Mutations in a nanobody designed against a HIT family protein

The target is a HIT family protein from the Terrabacteria group.

Target sequence: MNDCIFCKIIKGDIPSYTVYENDDVKAFLDTNPNADGHVLVVPKTHYENLFDTPDEMLTKMIDTIKTEIYPLLKEKLHVDGLTICQNNFHGQEVKHFHIHLIPRYKQDAFKCTFDESQVHPVADTYEKLKD

Starting nanobody, numbered sequentially rather than by an antibody scheme: QVQLVESGGGLVQPGGSLRLSCAASGFSFKDSWMTWVRQAPGKGPEWIATIMPNGDAEYDDSTKGRFTISRDNAKNTLYLQMTSLKPEDTALYYCAKVIISYRSSDGVEIEYRGPGTQVTVSS

Backbone model:
């Protein structure tokens, strides 16, 4: 917790390219962006993942994205779209809840690649879920 | 090859001032995050300040207000202006090129550092 890089950014121990901040939420540019305007949105309270984060905080973060951050990206960077992703457990490298805002631009080469060998017939998966 | 060469250290009386310089070469200085660190004999390294490519900076609380980090991207030079020096500031001061990665909780890494310049504060 005290070693969390996002907590250090919130306290001002490490500088950031901050794009928005209020009492509950801080948003700053990712240092390893997937696109121009790649923003990380974090709660100022340390929660580890989506399932640890109170609904009240999730609401504040989503409202901030909709009313403050996305309009800024659209006006200043003329983004054509927005991919929002959030990783939990496997795939989450920093254990401080954060939402990625990844701007999309026409003609970008966005791709998702999956290991099809681990994917089973949909009907088989559905039967496991029905119980 | 990357080189970082500090200068400007020396012997100074308490209350005095010094300006340290760090000449950088072998990498894109203007795009790099830079930091000053000090190490007194028998102690671990102590972070002083980090400055972003655009000049925005953050400081450790113990030196905030007395020390100022700055950069001249045209001259590939990092500076540390020190004022109101105390005997406790006696240390080897070195500059470093750092990598900031939000892919790890301890995602501040020193990539390259210089040999340092000695600052001694004594009457």
């Amino acid at each position: 917790m005290n070693d969390c890089i996002f907590c250090k950014i919130i306290k001002g121990d490490i500088p950031s390219y901050t794009v928005y901040e209020n009492d509950d939420v801080k948003a700053f540019l990712d240092t390893n962006p997937n696109a121009d305007g790649h923003v990380l949105v974090v709660p100022k309270t340390h929660y580890e993942n989506l399932f640890d984060t109170p609904d009240e905080m999730l609401t504040k973060m989503i409202d901030t994205i909709k009313t403050e951050i996305y309009p800024l990206l659209k006006e200043k960077l003329h983004v054509d779209g927005l991919t929002i992703c959030q990783n939990n457990f496997h795939g989450q490298e920093v254990k401080h809840f954060h939402i990625h805002l990844i701007p999309r631009y026409k003609q970008d080469a966005f791709k998702c690649t999956f290991d099809e060998s681990q994917v089973h017939p949909v009907a088989d998966t559905y039967e496991k879920l029905k119980d | 090859q990357v080189q970082l060469v500090e200068s400007g250290g020396g012997l100074v009386q308490p209350g005095g001032s010094l300006r340290l310089s760090c000449a950088a070469s072998g990498f894109s200085f203007k795009d790099s995050w830079m930091t000053w660190v000090r190490q007194a004999p028998g102690k671990g390294p102590e972070w002083i300040a980090t400055i972003m490519p655009n000049g925005d900076a953050e400081y450790d609380d113990s030196t905030k207000g007395r020390f100022t980090i700055s950069r001249d991207n045209a001259k590939n030079t990092l500076y540390l202006q020190m004022t109101s020096l105390k005997p406790e500031d006696t240390a080897l001061y070195y500059c470093a090129k750092v990598i900031i990665s939000y892919r790890s909780s301890d995602g501040v890494e020193i990539e390259y550092r210089g040999p340092g310049t000695q600052v001694t504060v004594s009457s």

Every structure and effect described here comes from a computed prediction of the interface, not from measurement.

Could you tell me whether Met52Phe with Glu58Leu improves the nanobody's predicted affinity for the target?

Result: No, predicted affinity drops sharply. In the starting design, these CDR2 residues cover one stretch of the target, with Met52 against Pro15, Ser16 and Tyr17, and Glu58 against Gly12, Ile14 and Pro15. The candidate has no reliably modelled binding position. A rigid ring may fit less well than flexible methionine, but its effect cannot be separated from that of the leucine.

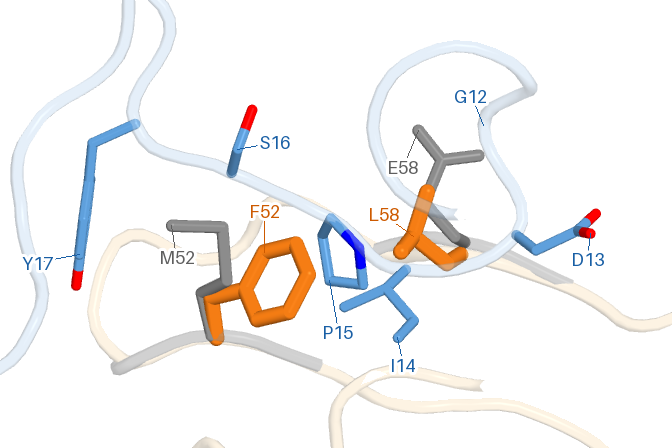
Met52Phe and Glu58Leu laid onto the earlier pose, with old side chains in gray, new ones in orange and target residues Gly12 through Tyr17 in blue. Throughout, dashed lines are the polar contacts of just the one model drawn; a bond that most other predictions lack is treated as absent in the text.

Is predicted binding enhanced by Arg103Ser together with Asp106Ser?

Result: No, it is greatly diminished. In the binder's CDR3, Arg103 forms a salt bridge with target Asp30 and a hydrogen bond to the backbone of target Asn32, while Asp106 only grazes target Asp3. With two serines, no dependable complex emerges. Losing arginine's charge and reach is a plausible cause, though this pair does not isolate it.

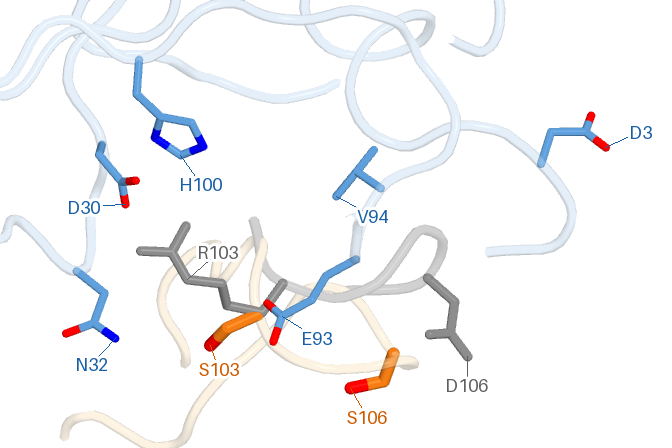
Arg103Ser and Asp106Ser, with target residues including Asp3, Asp30 and Asn32.

For predicted binding, is Met52Ile with Glu58Tyr an upgrade or a downgrade?

Result: A large downgrade. The binder side chains lying along target Gly12 and Ile14 through Tyr17 give way to a branched residue and a bulky ring, and the nanobody's placement becomes uncertain. Both pairs tried here make position 58 more hydrophobic and position 52 less flexible, and either change could be responsible.

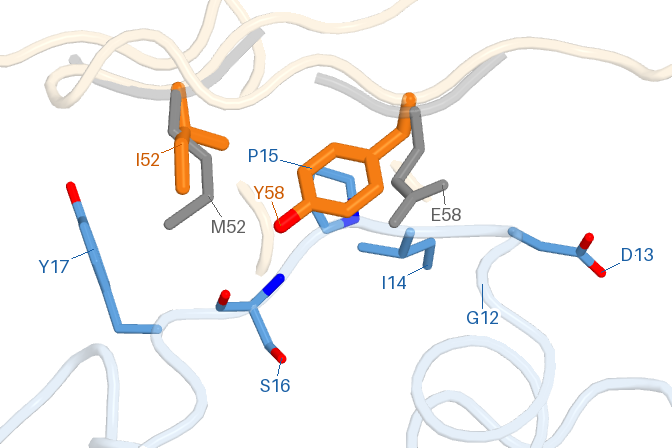
Met52Ile and Glu58Tyr laid onto the earlier pose, beside target Gly12 through Tyr17.

Does Ser101Thr improve the binder's predicted affinity?

Result: No, it falls steeply. Ser101 in CDR3 makes only glancing contact with target Ile5, Thr31 and Asn32, yet one added methyl group leaves the candidate without a credible pose. Those light contacts do not explain the loss, although a branched side chain might disturb the loop's shape.

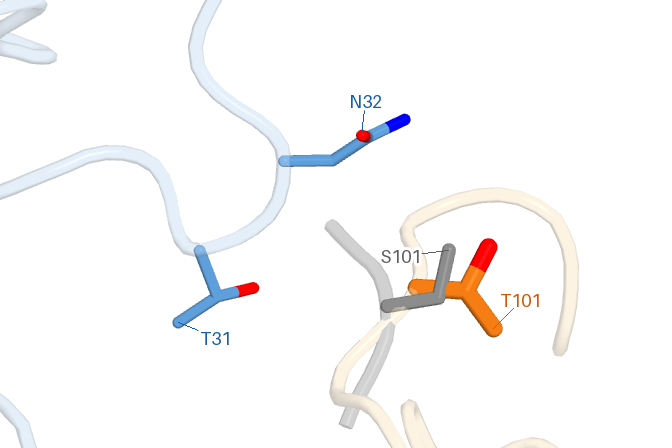
Ser101Thr beside target Thr31 and Asn32.

Is modelled binding enhanced by Arg103Ser alone?

Result: No, it is much diminished, and the binding position is unresolved. Serine is neutral and short, so it cannot replace the salt bridge to target Asp30 and is unlikely to reach the backbone of target Asn32. This mutation is enough to cause a large loss even with binder Asp106 intact.

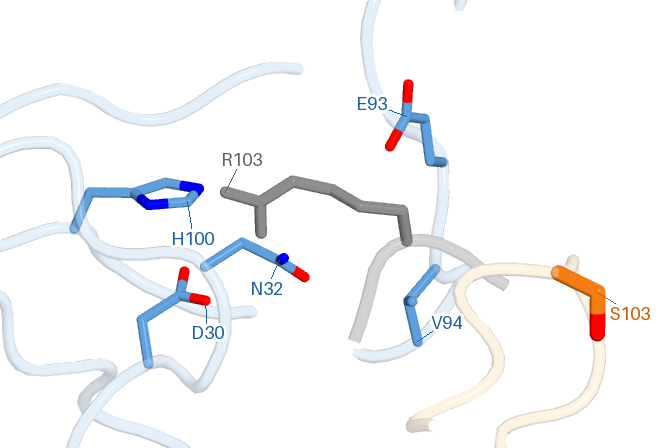
Arg103Ser laid onto the earlier pose, near target Asp30, Asn32 and Glu93.

Is Trp33Tyr an upgrade or a downgrade for predicted binding?

Result: An upgrade, and this candidate replaces the starting sequence as the best design so far. Trp33 in CDR1 rests against target Pro15 and Tyr17. The smaller tyrosine touches both only lightly and also brushes target Thr31. It keeps an aromatic ring with a polar group, but the contacts offer no clear reason for the gain.

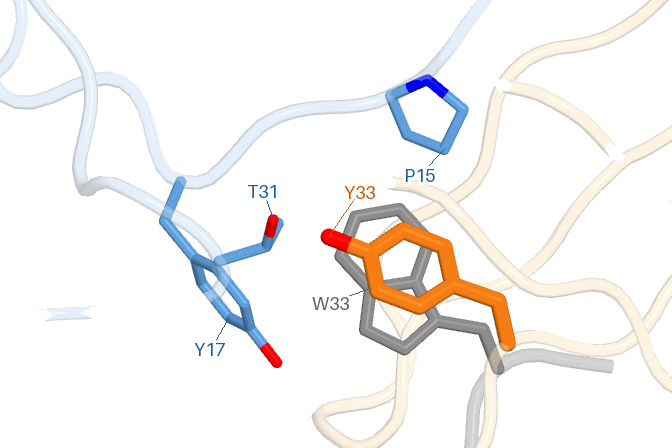
Trp33Tyr with target Pro15, Tyr17 and Thr31.

Could you say whether Ala57Tyr with Arg103Asn improves predicted affinity?

Result: No, it drops far below that of the best design so far. Ala57 in CDR2 just reaches target Pro15, while binder Arg103 bonds to target Asp30 and Asn32 and also leans on Glu93. The candidate cannot be placed with confidence. Asparagine, like serine, lacks the positive charge that suits these acidic neighbours, though the bulky tyrosine may contribute too.

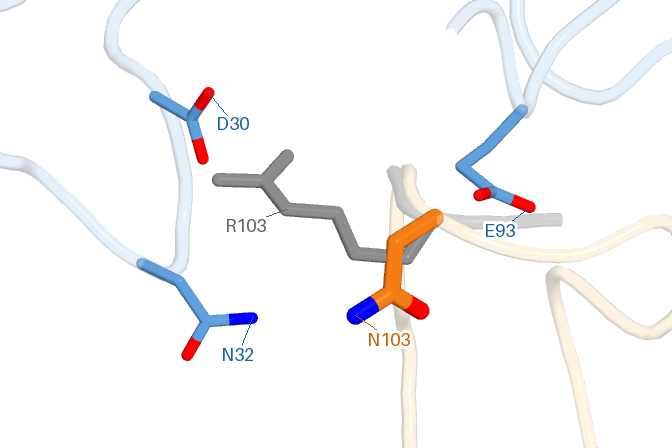
Arg103Asn with target Asp30, Asn32 and Glu93.

Is computed binding enhanced by Pro53Leu?

Result: No, it is severely diminished. Pro53 in CDR2 has only marginal contact with target Tyr17, and the leucine version yields no trustworthy complex. Proline restricts the backbone, so it may matter by shaping the loop that presents binder Met52.

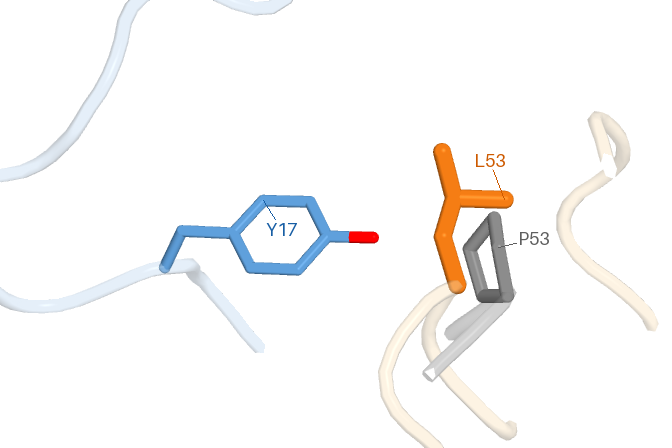
Pro53Leu laid onto the earlier pose, beside target Tyr17.

For predicted binding, is Glu58Gly an upgrade or a downgrade?

Result: A downgrade. Binder Glu58 lies against target Gly12, Ile14 and Pro15, whereas glycine only skims Gly12, Asp13 and Pro15, and the nanobody shifts. Binder Tyr59 gains a backbone hydrogen bond with target Asp13, and binder Asp61 gains a salt bridge with target Lys11.

The costs appear to be greater. Binder Asp60 approaches the similarly charged target Asp13, and binder Asn54 leaves target Tyr17. CDR3 loses both the salt bridge from Arg103 to target Asp30 and the backbone hydrogen bond from Ser105 to target Ile5.

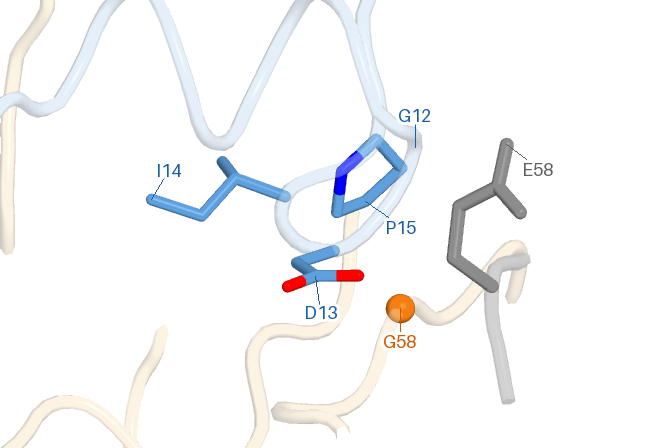
Glu58Gly with target Gly12, Asp13, Ile14 and Pro15.

Does Tyr102Thr improve the expected affinity?

Result: No, it drops a long way. Tyr102 in CDR3 sits in a largely hydrophobic patch formed by target Ile5, Phe6, Ile9, Phe28, Asp30, Thr31 and Leu40. Threonine is probably too small to cover this surface, and the prediction gives no convincing bound arrangement.

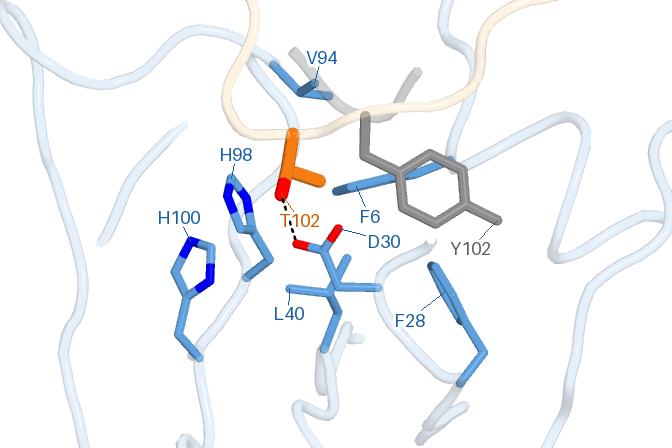
Tyr102Thr with target residues including Phe6, Phe28, Asp30 and Leu40.

Is predicted binding enhanced by Glu58Gly combined with Ser105Glu?

Result: Yes, it is enhanced, and both mutations join Tyr33 in the best design so far. In CDR3, Glu105 keeps serine's contact with target Cys4 and its backbone hydrogen bond with target Ile5, and the longer side chain adds a hydrogen bond to the backbone of target Lys95.

Gly58 again touches the target only lightly. Binder Tyr59 gains a backbone hydrogen bond with target Gly12, and binder Asp61 pairs with target Lys11. Meanwhile binder Asp60 nears target Asp13, and binder Val108 loses its packing against target Ile5 and Ile14. Since Glu58Gly alone is a downgrade, Glu105 makes the difference here, perhaps by holding CDR3 in place. Whether it needs Gly58 is untested.

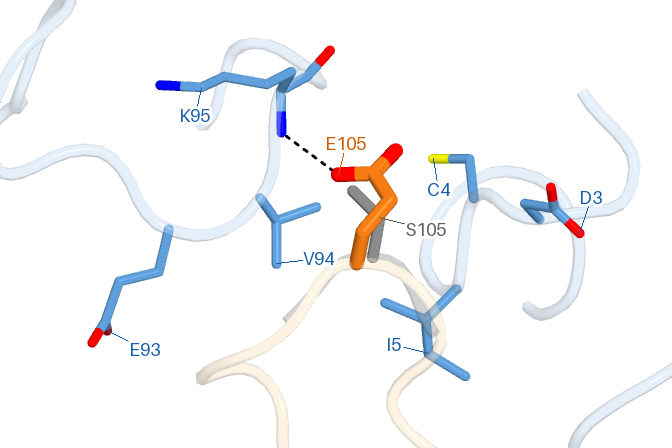
Ser105Glu with target residues including Cys4, Ile5 and Lys95.

For modelled binding, is the reversal Tyr33Trp an upgrade or a downgrade?

Result: An upgrade, so the best design so far now carries Trp33, Gly58 and Glu105. Tryptophan settles against target Pro15 and Tyr17, which tyrosine only brushes. Binder Asp61 loses its salt bridge to target Lys11, and binder Ser101 loses a hydrogen bond to target Asn32. Fuller packing may help, but it cannot be the whole explanation, because tyrosine is preferred alongside Glu58 and Ser105. The better ring seems to depend on the rest of the interface.

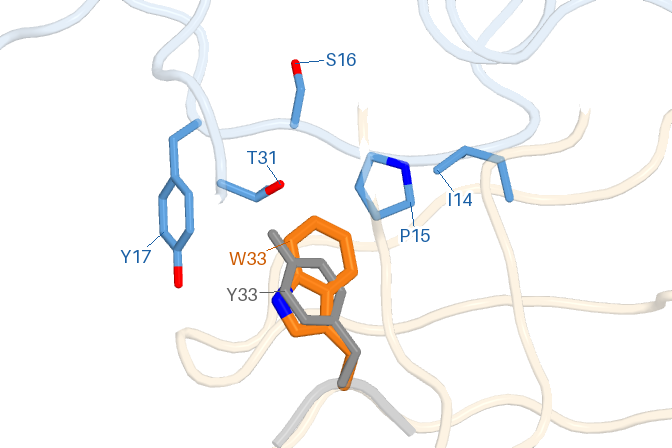
Tyr33Trp with target Ile14 through Tyr17 and Thr31.

Could you tell me whether Trp33Phe improves predicted affinity?

Result: No, it drops sharply. Phenylalanine lies against target Tyr17 and Thr31 but gives up tryptophan's packing with Pro15. Binder Tyr59 loses its backbone bond to target Gly12, and binder Tyr102 loses packing with target Ile5 and Thr31. New contacts from binder Trp47 to target Ile14 and from binder Asp61 to target Lys11 do not compensate. An aromatic ring alone is apparently insufficient here.

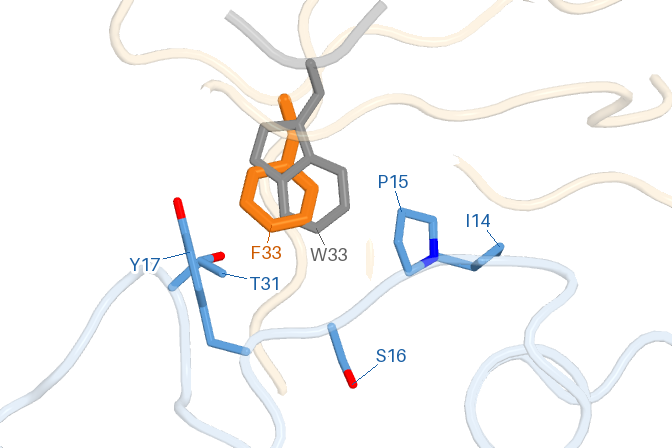
Trp33Phe with target Ile14 through Tyr17 and Thr31.

Is computed binding enhanced by Tyr102Met with Glu105His?

Result: No, it is greatly diminished. Binder Met102 retains much of tyrosine's patch but no longer reaches target Ile5 and Ile9. Binder His105 keeps the contact with target Cys4 and the backbone bond with Ile5, but loses the hydrogen bond to Lys95. Each mutation removes something, so the loss cannot be assigned to just one.

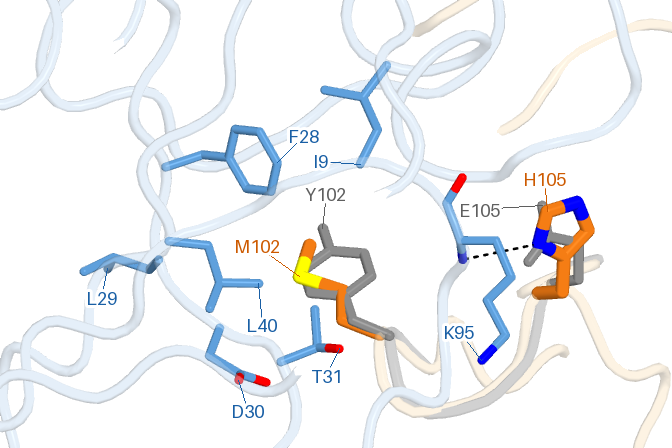
Tyr102Met and Glu105His with target residues including Ile9, Phe28, Leu40 and Lys95.

Is Ala57Pro an upgrade or a downgrade for predicted binding?

Result: Neither; it is a sideways move, and Ala57 stays. Alanine and proline both make only faint contact with target Pro15, which suggests that this CDR2 position can accept proline's compact ring without gaining from it.

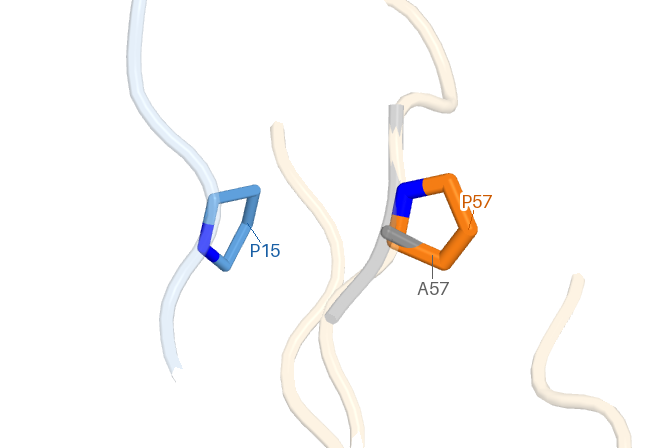
Ala57Pro beside target Pro15.

Does Trp33Ile improve the nanobody's predicted affinity?

Result: No, it falls heavily, and no reliable pose remains. Binder Trp33 offers a broad, flat face to the rings of target Pro15 and Tyr17. Isoleucine is hydrophobic too, but its short, branched shape is probably a poor substitute.

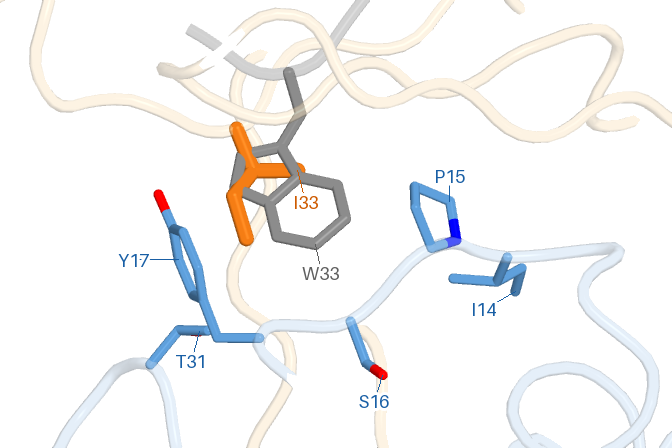
Trp33Ile with target Ile14 through Tyr17 and Thr31.

The best design overall differs from the start by Glu58Gly and Ser105Glu, with position 33 back at tryptophan. Its interface is confidently modelled, and its predicted binding is far better than that of the starting nanobody.

Final sequence: QVQLVESGGGLVQPGGSLRLSCAASGFSFKDSWMTWVRQAPGKGPEWIATIMPNGDAGYDDSTKGRFTISRDNAKNTLYLQMTSLKPEDTALYYCAKVIISYRSEDGVEIEYRGPGTQVTVSS

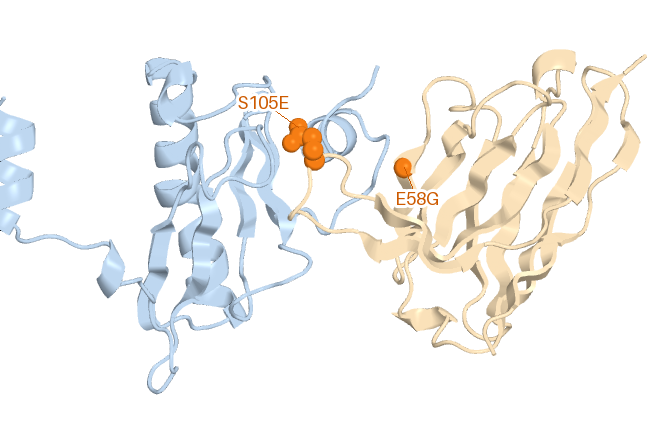
The whole final complex, with the target in pale blue, the binder in pale orange and the Glu58Gly and Ser105Glu positions as orange spheres.

What does this target want from a binder? In CDR3, the predictions favor a large ring, tyrosine, at 102 to cover the hydrophobic patch around target Ile5, Phe6, Ile9, Phe28 and Leu40. They favor a long, positive arginine at 103 beside target Asp30 and Glu93. At 105 they favor glutamate, which reaches the backbone of target Lys95, at least when paired with Gly58. In the final model, binder Ile100 adds a backbone hydrogen bond to target Thr31, and binder Asp106 a salt bridge to target Lys8.

Around target Pro15 and Tyr17, the predictions favor an aromatic side chain bearing a polar group at binder position 33, either tryptophan or tyrosine depending on the other residues, with Met52 kept alongside it.

They disfavor shorter, neutral residues at 103, threonine at 102, phenylalanine or isoleucine at 33, the paired hydrophobic replacements at 52 and 58, and Gly58 without Glu105. They also favor keeping Ser101 and Pro53, which hardly touch the target yet carry a large predicted cost in the mutations tried.